The target is an RNA polymerase sigma factor from Paenibacillus, possibly a single domain of it.

Target sequence: MKEVKIQELLTRMLQEEDSAFEELYRETREDVYRMVACLIPNRQDAVEVANEVYVQLWRSYRDYDHTRPFRFWLHGIVIRVSNQHRRSLWRSFRRYDVLKRAMSTAPAQDEPISRLETKDELLEHVMKLSSKLRTVVVLRCYHDYSLEETASLLQVPVGTVKSRYHAAIMKLRQEWNHISDEKVESTHDYRATHS

Starting minibinder: MILDFFLRFFPPRQARRIQRSLDRSLAQIAAGEVPSDKQIRAMARVFMAFVRDQYRLENGPPTPEVERDLDRLERAVHRLFRAARRRRR

Predicted complex (target, then binder):
């Protein structure tokens, strides 16, 4: 995602050029899908959430503050839409008969994360973290945001980011010590061939 | 409505997901600031880019016949977006 080209497209959108929004979609869709896939484990939901990001982008692009990078602003939308989706999902879940819920509490695994799923074995363990811890790891480690930037995106105090990051690293370290070596992680591809 | 069109090209679960995405776009037009004609076209183009991406993932590159069908769908989506705006008056 190239900021110079993005700023050009945003200018063309403000001028109401018909193709500019579609071009912006094409320039940003891989980044958006990748981030949503890290935040929303269910592939079906992730595709819907990613599309909703563009609906919200359309509503709010005139509010974008040009003194900040567009990628940072766009990731704020991704986080807000992802959180709204999770809240809506839990509301529907709570309304359903509690007896039927007692049948199974396992997460739905009907489809793998889209072709945006990485081969990074660490990402698999990151996806097992709670939503709050996972989000901090994704922003800090995969997008290289500072503690302050992460706190701004999540709208929590920096101290909360620090404690969540520390807790996430501690959990990931326990998994890492069990596996013991990066080479063991790379041989997981051979495990798929042995099944 | 347009779900029958999606069912021709996508498995039922995916067709329903695409339909929900269309419904969200229609709801945005019905509830937000009144979009101009240019904004309606821009929204329709992005929705159709999403549909074409989903088609390619499921079926590979479209044939010329499928492209003509997708063009018809785009015109239908554009009409729906205009109609959703019209109901707000």
């Amino acid at each position: 995602m190239k900021e110079v080209k993005i700023q050009e497209l945003l200018t063309r959108m403000l001028q109401e050029e018909d193709s500019a929004f579609e071009e912006l979609y094409r320039e940003t869709r891989e980044d958006v899908y990748r981030m949503v896939a890290c935040l929303i484990p269910n592939r079906q939901d992730a595709v819907e959430v990613a599309n909703e990001v563009y609906v919200q982008l359309w509503r709010s692009y005139r509010d974008y503050d040009h003194t900040r990078p567009f990628r940072f602003w766009l990731h704020g939308i991704v986080i807000r839409v992802s959180n709204q989706h999770r809240r809506s999902l839990w509301r529907s879940f709570r309304r359903y008969d509690v007896l039927k819920r007692a049948m199974s509490t396992a997460p739905a695994q009907d489809e793998p994360i889209s072709r945006l799923e990485t081969k990074d074995e660490l990402l698999e363990h990151v996806m097992k973290l709670s939503s709050k811890l996972r989000t901090v790891v994704v922003l800090r480690c995969y997008h290289d945001y500072s503690l302050e930037e992460t706190a701004s995106l999540l709208q929590v105090p920096v101290g909360t980011v620090k404690s969540r990051y520390h807790a996430a690293i501690m959990k990931l370290r326990q998994e890492w010590n069990h596996i013991s070596d990066e080479k063991v992680e790379s041989t997981h591809d051979y495990r798929a061939t042995h099944s | 409505m347009i779900l029958d069109f999606f069912l021709r090209f996508f498995p039922p679960r995916q067709a329903r997901r695409i339909q929900r995405s269309l419904d969200r776009s229609l709801a945005q037009i019905a509830a937000g600031e009144v979009p101009s004609d240019k904004q309606i076209r821009a929204m329709a183009r992005v929705f159709m880019a999403f549909v074409r991406d989903q088609y390619r993932l499921e079926n590979g590159p479209p044939t010329p016949e499928v492209e003509r069908d997708l063009d018809r769908l785009e015109r239908a989506v554009h009409r729906l977006f205009r109609a959703a705006r019209r109901r707000r008056r």

All structures here are computed, and every effect on binding is a prediction drawn from them, not a measurement.

The first trial puts E33Y+A42Q into the binder, and the modelled interface improves. A42 rests against the target's F21 and W58; the longer Q42 lies against E16, D18 and F21 and hydrogen-bonds to the backbone of E17. An uncharged amide plausibly suits this acidic target loop. Y33 only grazes target R62, but neighbouring binder residues gain contacts with W58 and R59, so either mutation may contribute. Both enter the baseline.

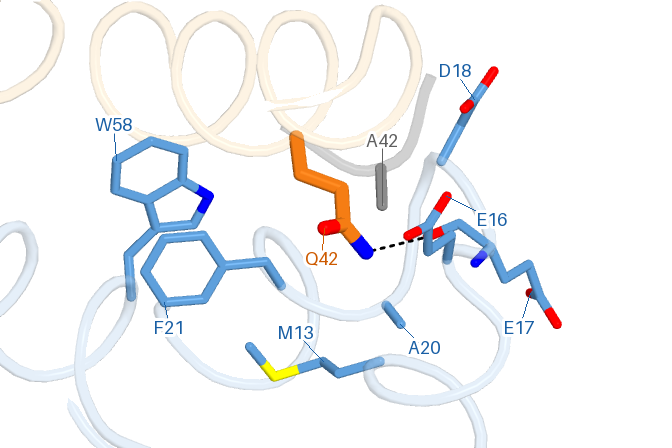
A42Q beside target E16, E17, D18, F21 and W58, with the old side chain gray, the new one orange and target residues blue. Each close-up shows one of several predicted models, with close polar atoms joined by dashes; the text follows the consensus of the predictions, so the two can differ.

K38R+D53A brings a large predicted loss. The variant cannot be placed reliably on the target. R38 retains its charge, whereas alanine can make neither D53's hydrogen bond to target Y25 nor its salt bridge with R29, making D53A the likelier cause.

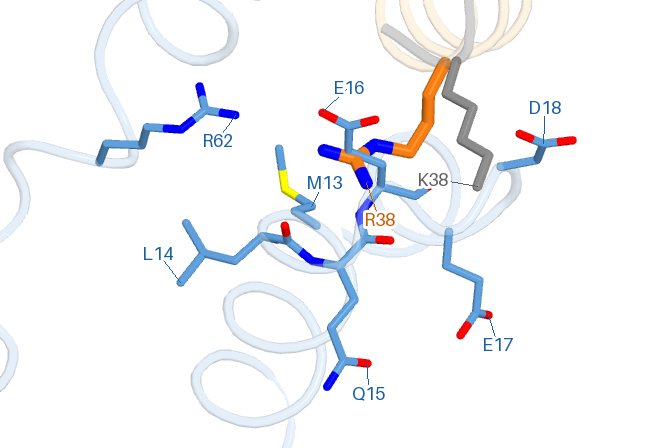
K38R, overlaid on the baseline pose, near target E16, E17 and D18.

With S25R+R45Y+V46E, the modelled interface deteriorates sharply. No dependable binding mode emerges. In the baseline, R45 pairs with target E22, and V46 sits against F21, E22, Y25 and Y54. Removing a positive charge and adding a negative one at this acidic, aromatic patch is probably costly, though R25 may also contribute.

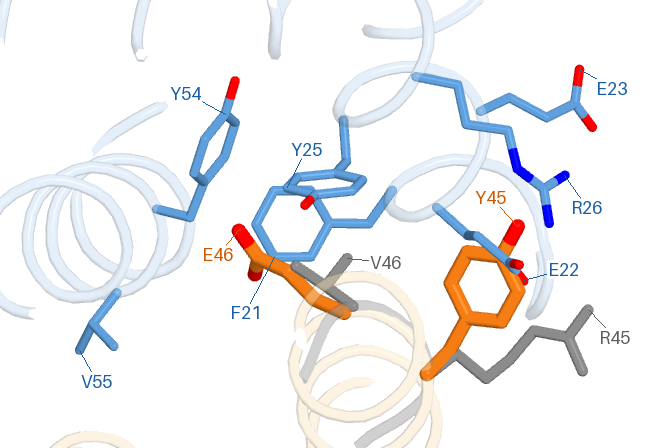
V46E+R45Y, overlaid on the baseline pose, near target F21, E22, Y25 and Y54.

R20Y+A31I+K38N leaves predicted affinity about the same. Y20 still leans on target E48, giving up the salt bridge but also removing a positive charge near target R101; these effects may cancel. I31 merely brushes target R59, and N38 touches E16 as the lysine did. The baseline stands.

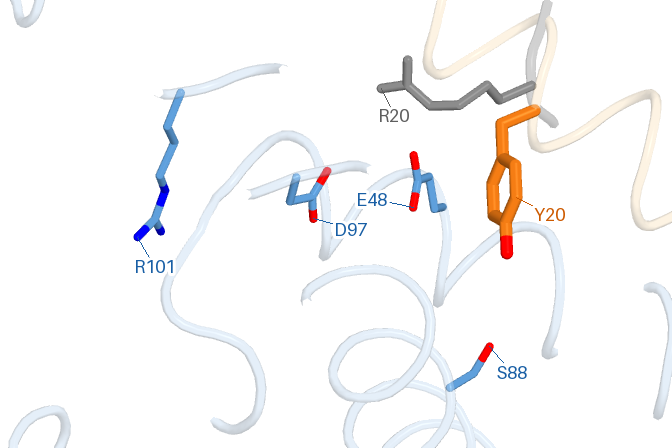
R20Y with target E48, D97 and R101.

S21A+S36T+K38G is expected to enhance affinity. A21 stays against target N51 and adds a backbone hydrogen bond to it. Where S36 only skims target E16, T36 both contacts and hydrogen-bonds to it, perhaps because its extra methyl steadies the hydroxyl. G38 gives up most of the lysine's contact with E16. The shares cannot be separated, and all three are carried forward.

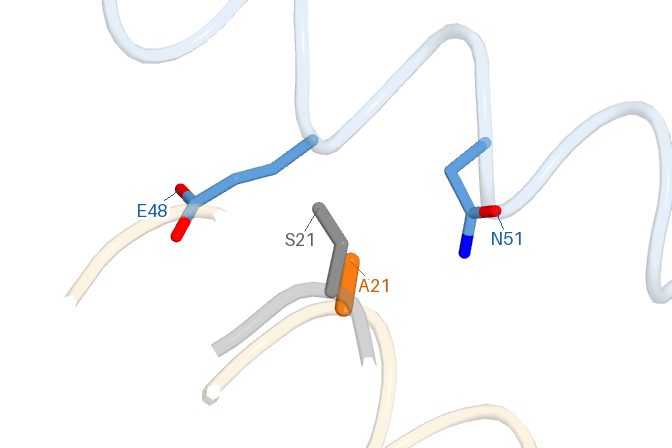
S21A beside target E48 and N51.

For Q28L+M43F, the prediction is essentially unchanged. L28 remains against target V55 and R59 but loses the hydrogen bonds to Q56 and R59. F43 extends methionine's contact with target V55 and W58 to F21 and Y54. Added nonpolar contact may offset the lost polar bonds; neither mutation is kept.

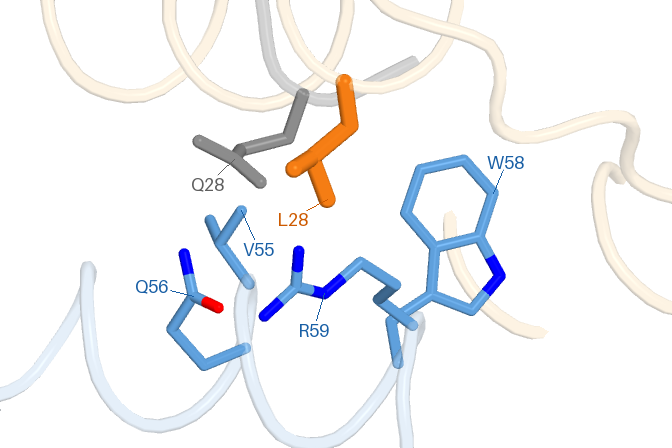
Q28L among target V55, Q56, W58 and R59.

S25T+R41E+R45F produces a large predicted loss. The salt bridges from R41 to target D18 and from R45 to E22 disappear. E41 finds no stable partner, nor does T25, while F45 lies against target E22 and Y25. The binder shifts and also loses its hold on target E48 and N51, which suggests that the arginines help fix its position.

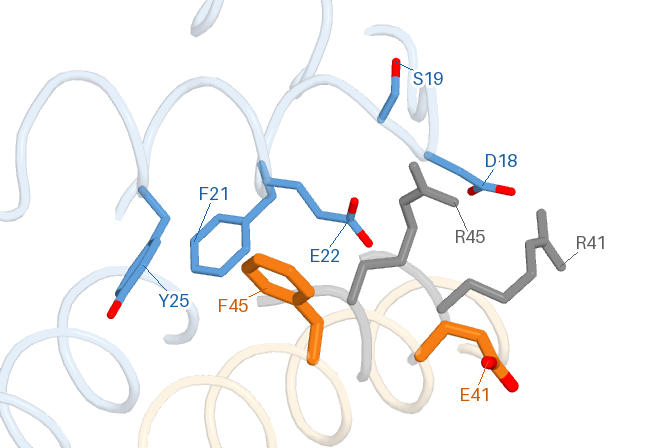
R45F+R41E near target D18, S19, E22 and Y25.

S25G+Q28V+M43S is expected to reduce affinity greatly. V28 touches target V55, W58 and R59 without glutamine's hydrogen bonds, S43 retains only W58, and G25 loses a faint contact with N51 and V55. Since L28 sheds the same bonds without a net penalty, contacts explain this only partly. Glycine and valine may also destabilize the binder's second helix.

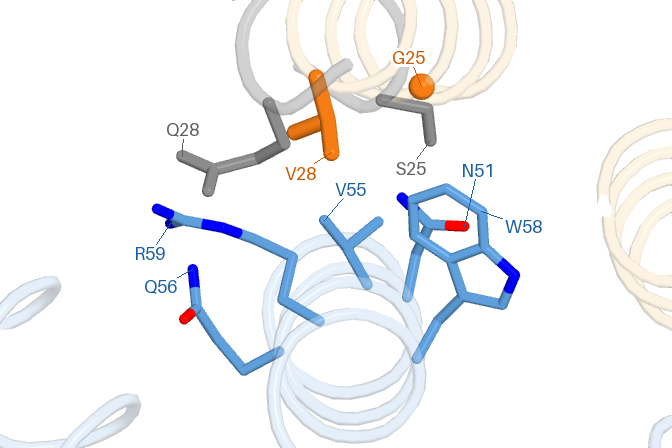
Q28V+S25G near target N51, V55, Q56 and R59.

F9L+M43L gives neither a predicted gain nor a loss. Binder position 9 makes no lasting target contact with either side chain. L43 keeps target W58 and lets go of V55, so that contact appears dispensable. The baseline is retained.

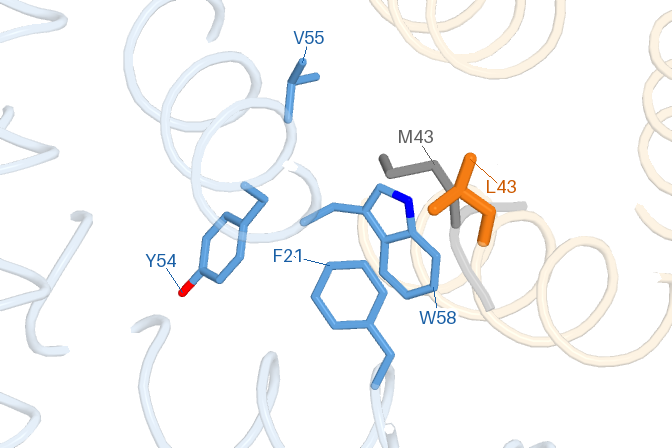
M43L with target F21, Y54, V55 and W58.

A predicted gain follows from A21I+M43Q+V46F. I21 reaches target E48 as well as N51, although the backbone hydrogen bond goes. F46 keeps valine's contacts with target F21 and Y25 and exchanges E22 for Y54, setting a ring among aromatic rings, a plausible source of the gain. Q43 touches only target W58, and binder R17 acquires a hydrogen bond to the backbone of target Q44. No mutation is isolated, and together they form the new baseline.

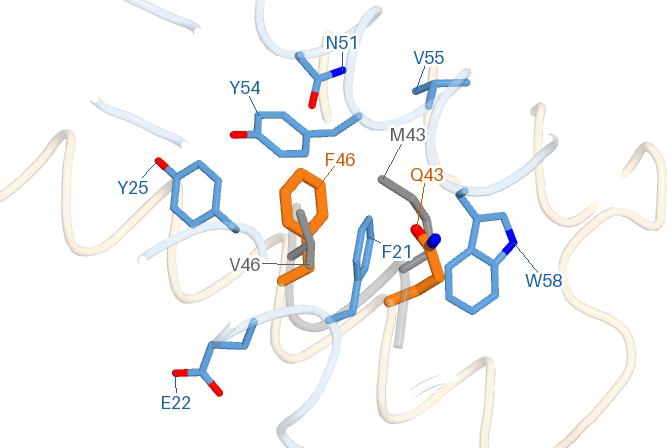
V46F+M43Q among target F21, Y25, Y54, V55 and W58.

Under R13T+I21L, the modelled interface holds about level. Binder position 13 hardly reaches target Q44 either way, and L21 covers E48 and N51 as isoleucine does, so the exact branching seems unimportant. Binder R17 loses its hydrogen bond while F50 gains contact with target Y25 and N51. Neither mutation is adopted.

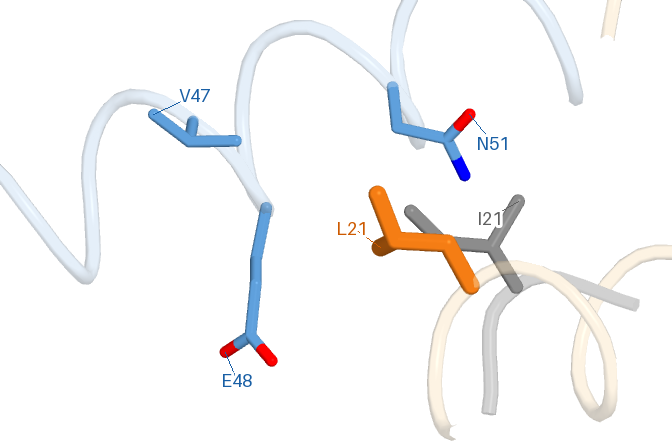
I21L beside target V47, E48 and N51.

The predicted loss from R20Q+F46H is large. The model finds no trustworthy arrangement of the complex. Glutamine cannot form R20's salt bridge with target E48, but the earlier variant with Y20 manages without it. Suspicion therefore falls more on the polar histidine, which replaces a hydrophobic ring against target F21, Y25 and Y54.

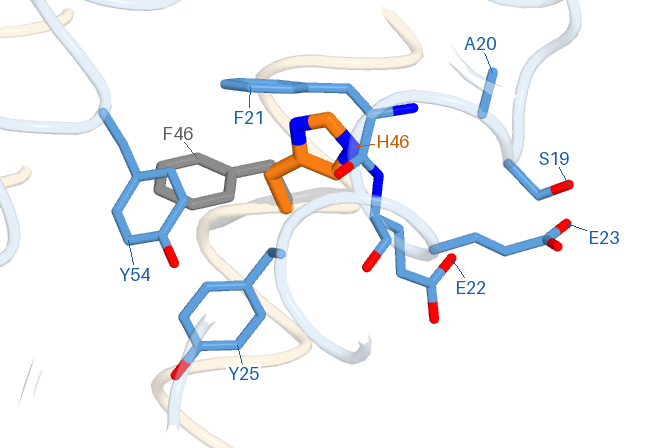
F46H, overlaid on the baseline pose, near target F21, E22, Y25 and Y54.

I21N+Q42E makes the modelled interface deteriorate severely. N21 keeps target N51 but loses E48. Q42 hydrogen-bonds to the backbone of target M13 and E17, and E42 does neither. Glutamate has nearly the same shape, but it lacks the amide donor and brings negative charge beside target E17 and D18, which probably explains much of the loss.

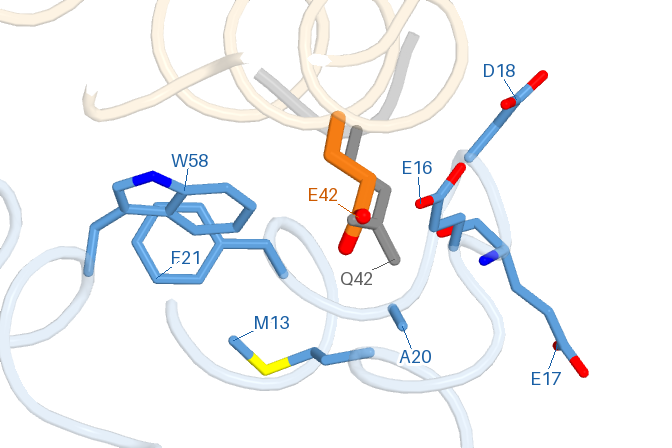
Q42E with target M13, E16, E17, D18 and W58.

R17F+Q39L+R45L is expected to reduce affinity substantially. F17 lies against target E48 and N51, losing arginine's contacts with Q44 and V47. L39 preserves glutamine's contacts with target E16 and W58, while L45 touches D18 but cannot pair with E22. New salt bridges from binder R13 to target D45 and E48 apparently fail to make up for the missing arginines.

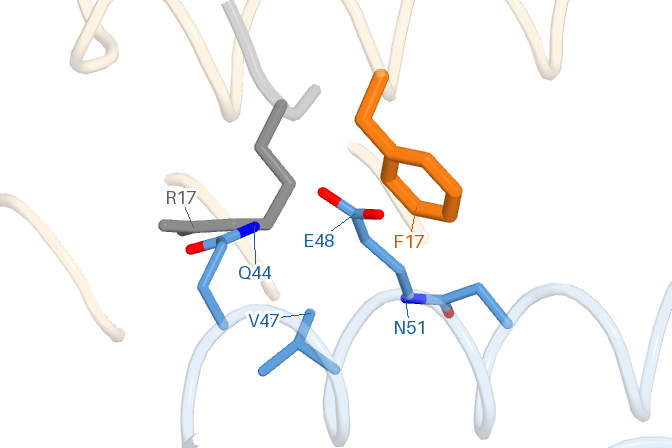
R17F near target Q44, V47, E48 and N51.

R24T+A49E leads to a steep predicted loss. Where the variant would sit is uncertain. Threonine cannot reproduce R24's salt bridge with target E52, and glutamate puts bulk and negative charge where A49 fits against target E22 and Y25. Either could be responsible.

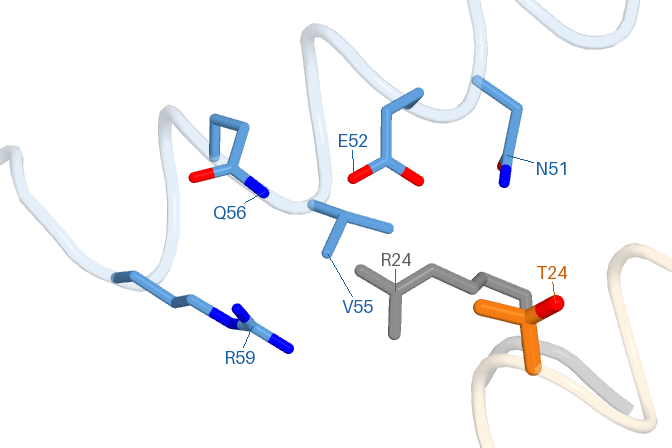
R24T, overlaid on the baseline pose, near target E52, V55 and R59.

With G38S+A49F+D53E, the modelled interface deteriorates markedly. Again there is no reliable placement. G38 scarcely meets the target, so the other mutations are stronger suspects. F49 may crowd target E22 and Y25, and E53, despite keeping the charge, may be too long to engage Y25 and R29 as aspartate does.

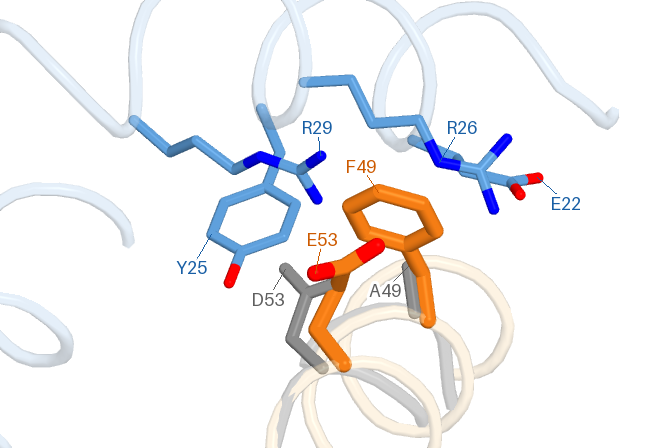
A49F+D53E, overlaid on the baseline pose, near target E22, Y25, R26 and R29.

The best design overall carries S21I+E33Y+S36T+K38G+A42Q+M43Q+V46F relative to the start. Its interface is modelled with confidence and represents a large predicted gain.

Final minibinder: MILDFFLRFFPPRQARRIQRILDRSLAQIAAGYVPTDGQIRQQARFFMAFVRDQYRLENGPPTPEVERDLDRLERAVHRLFRAARRRRR

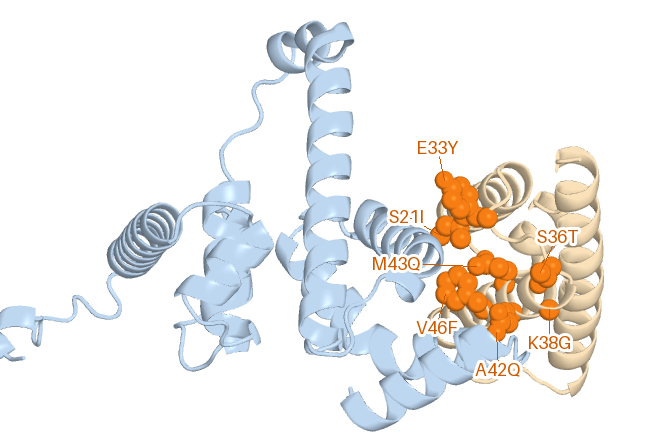
The final complex, with the target pale blue, the binder pale orange and side chains that differ from the start as orange spheres.

The predictions favor a binder with a hydrophobic centre and charge-matched edges. Binder position 46 suits phenylalanine against target F21, Y25 and Y54, and position 21 suits isoleucine or leucine against E48 and N51. At the target's acidic loop, they favor neutral hydrogen-bond donors: binder Q42 for the backbone and T36 for E16. Binder residues 33, 34, 39, 42 and 43 cover target W58, with some latitude at 43.

Around these, the predictions favor keeping binder R17 at target Q44, R24 at E52, R41 at D18 and R45 at E22, along with a small A49 and D53 facing Y25 and R29. They disfavor acidic residues at binder positions 41, 42, 46 and 49, a polar side chain at 46, bulk at 49 and uncharged replacements for R45. Because every trial combines mutations, each of these preferences remains an inference.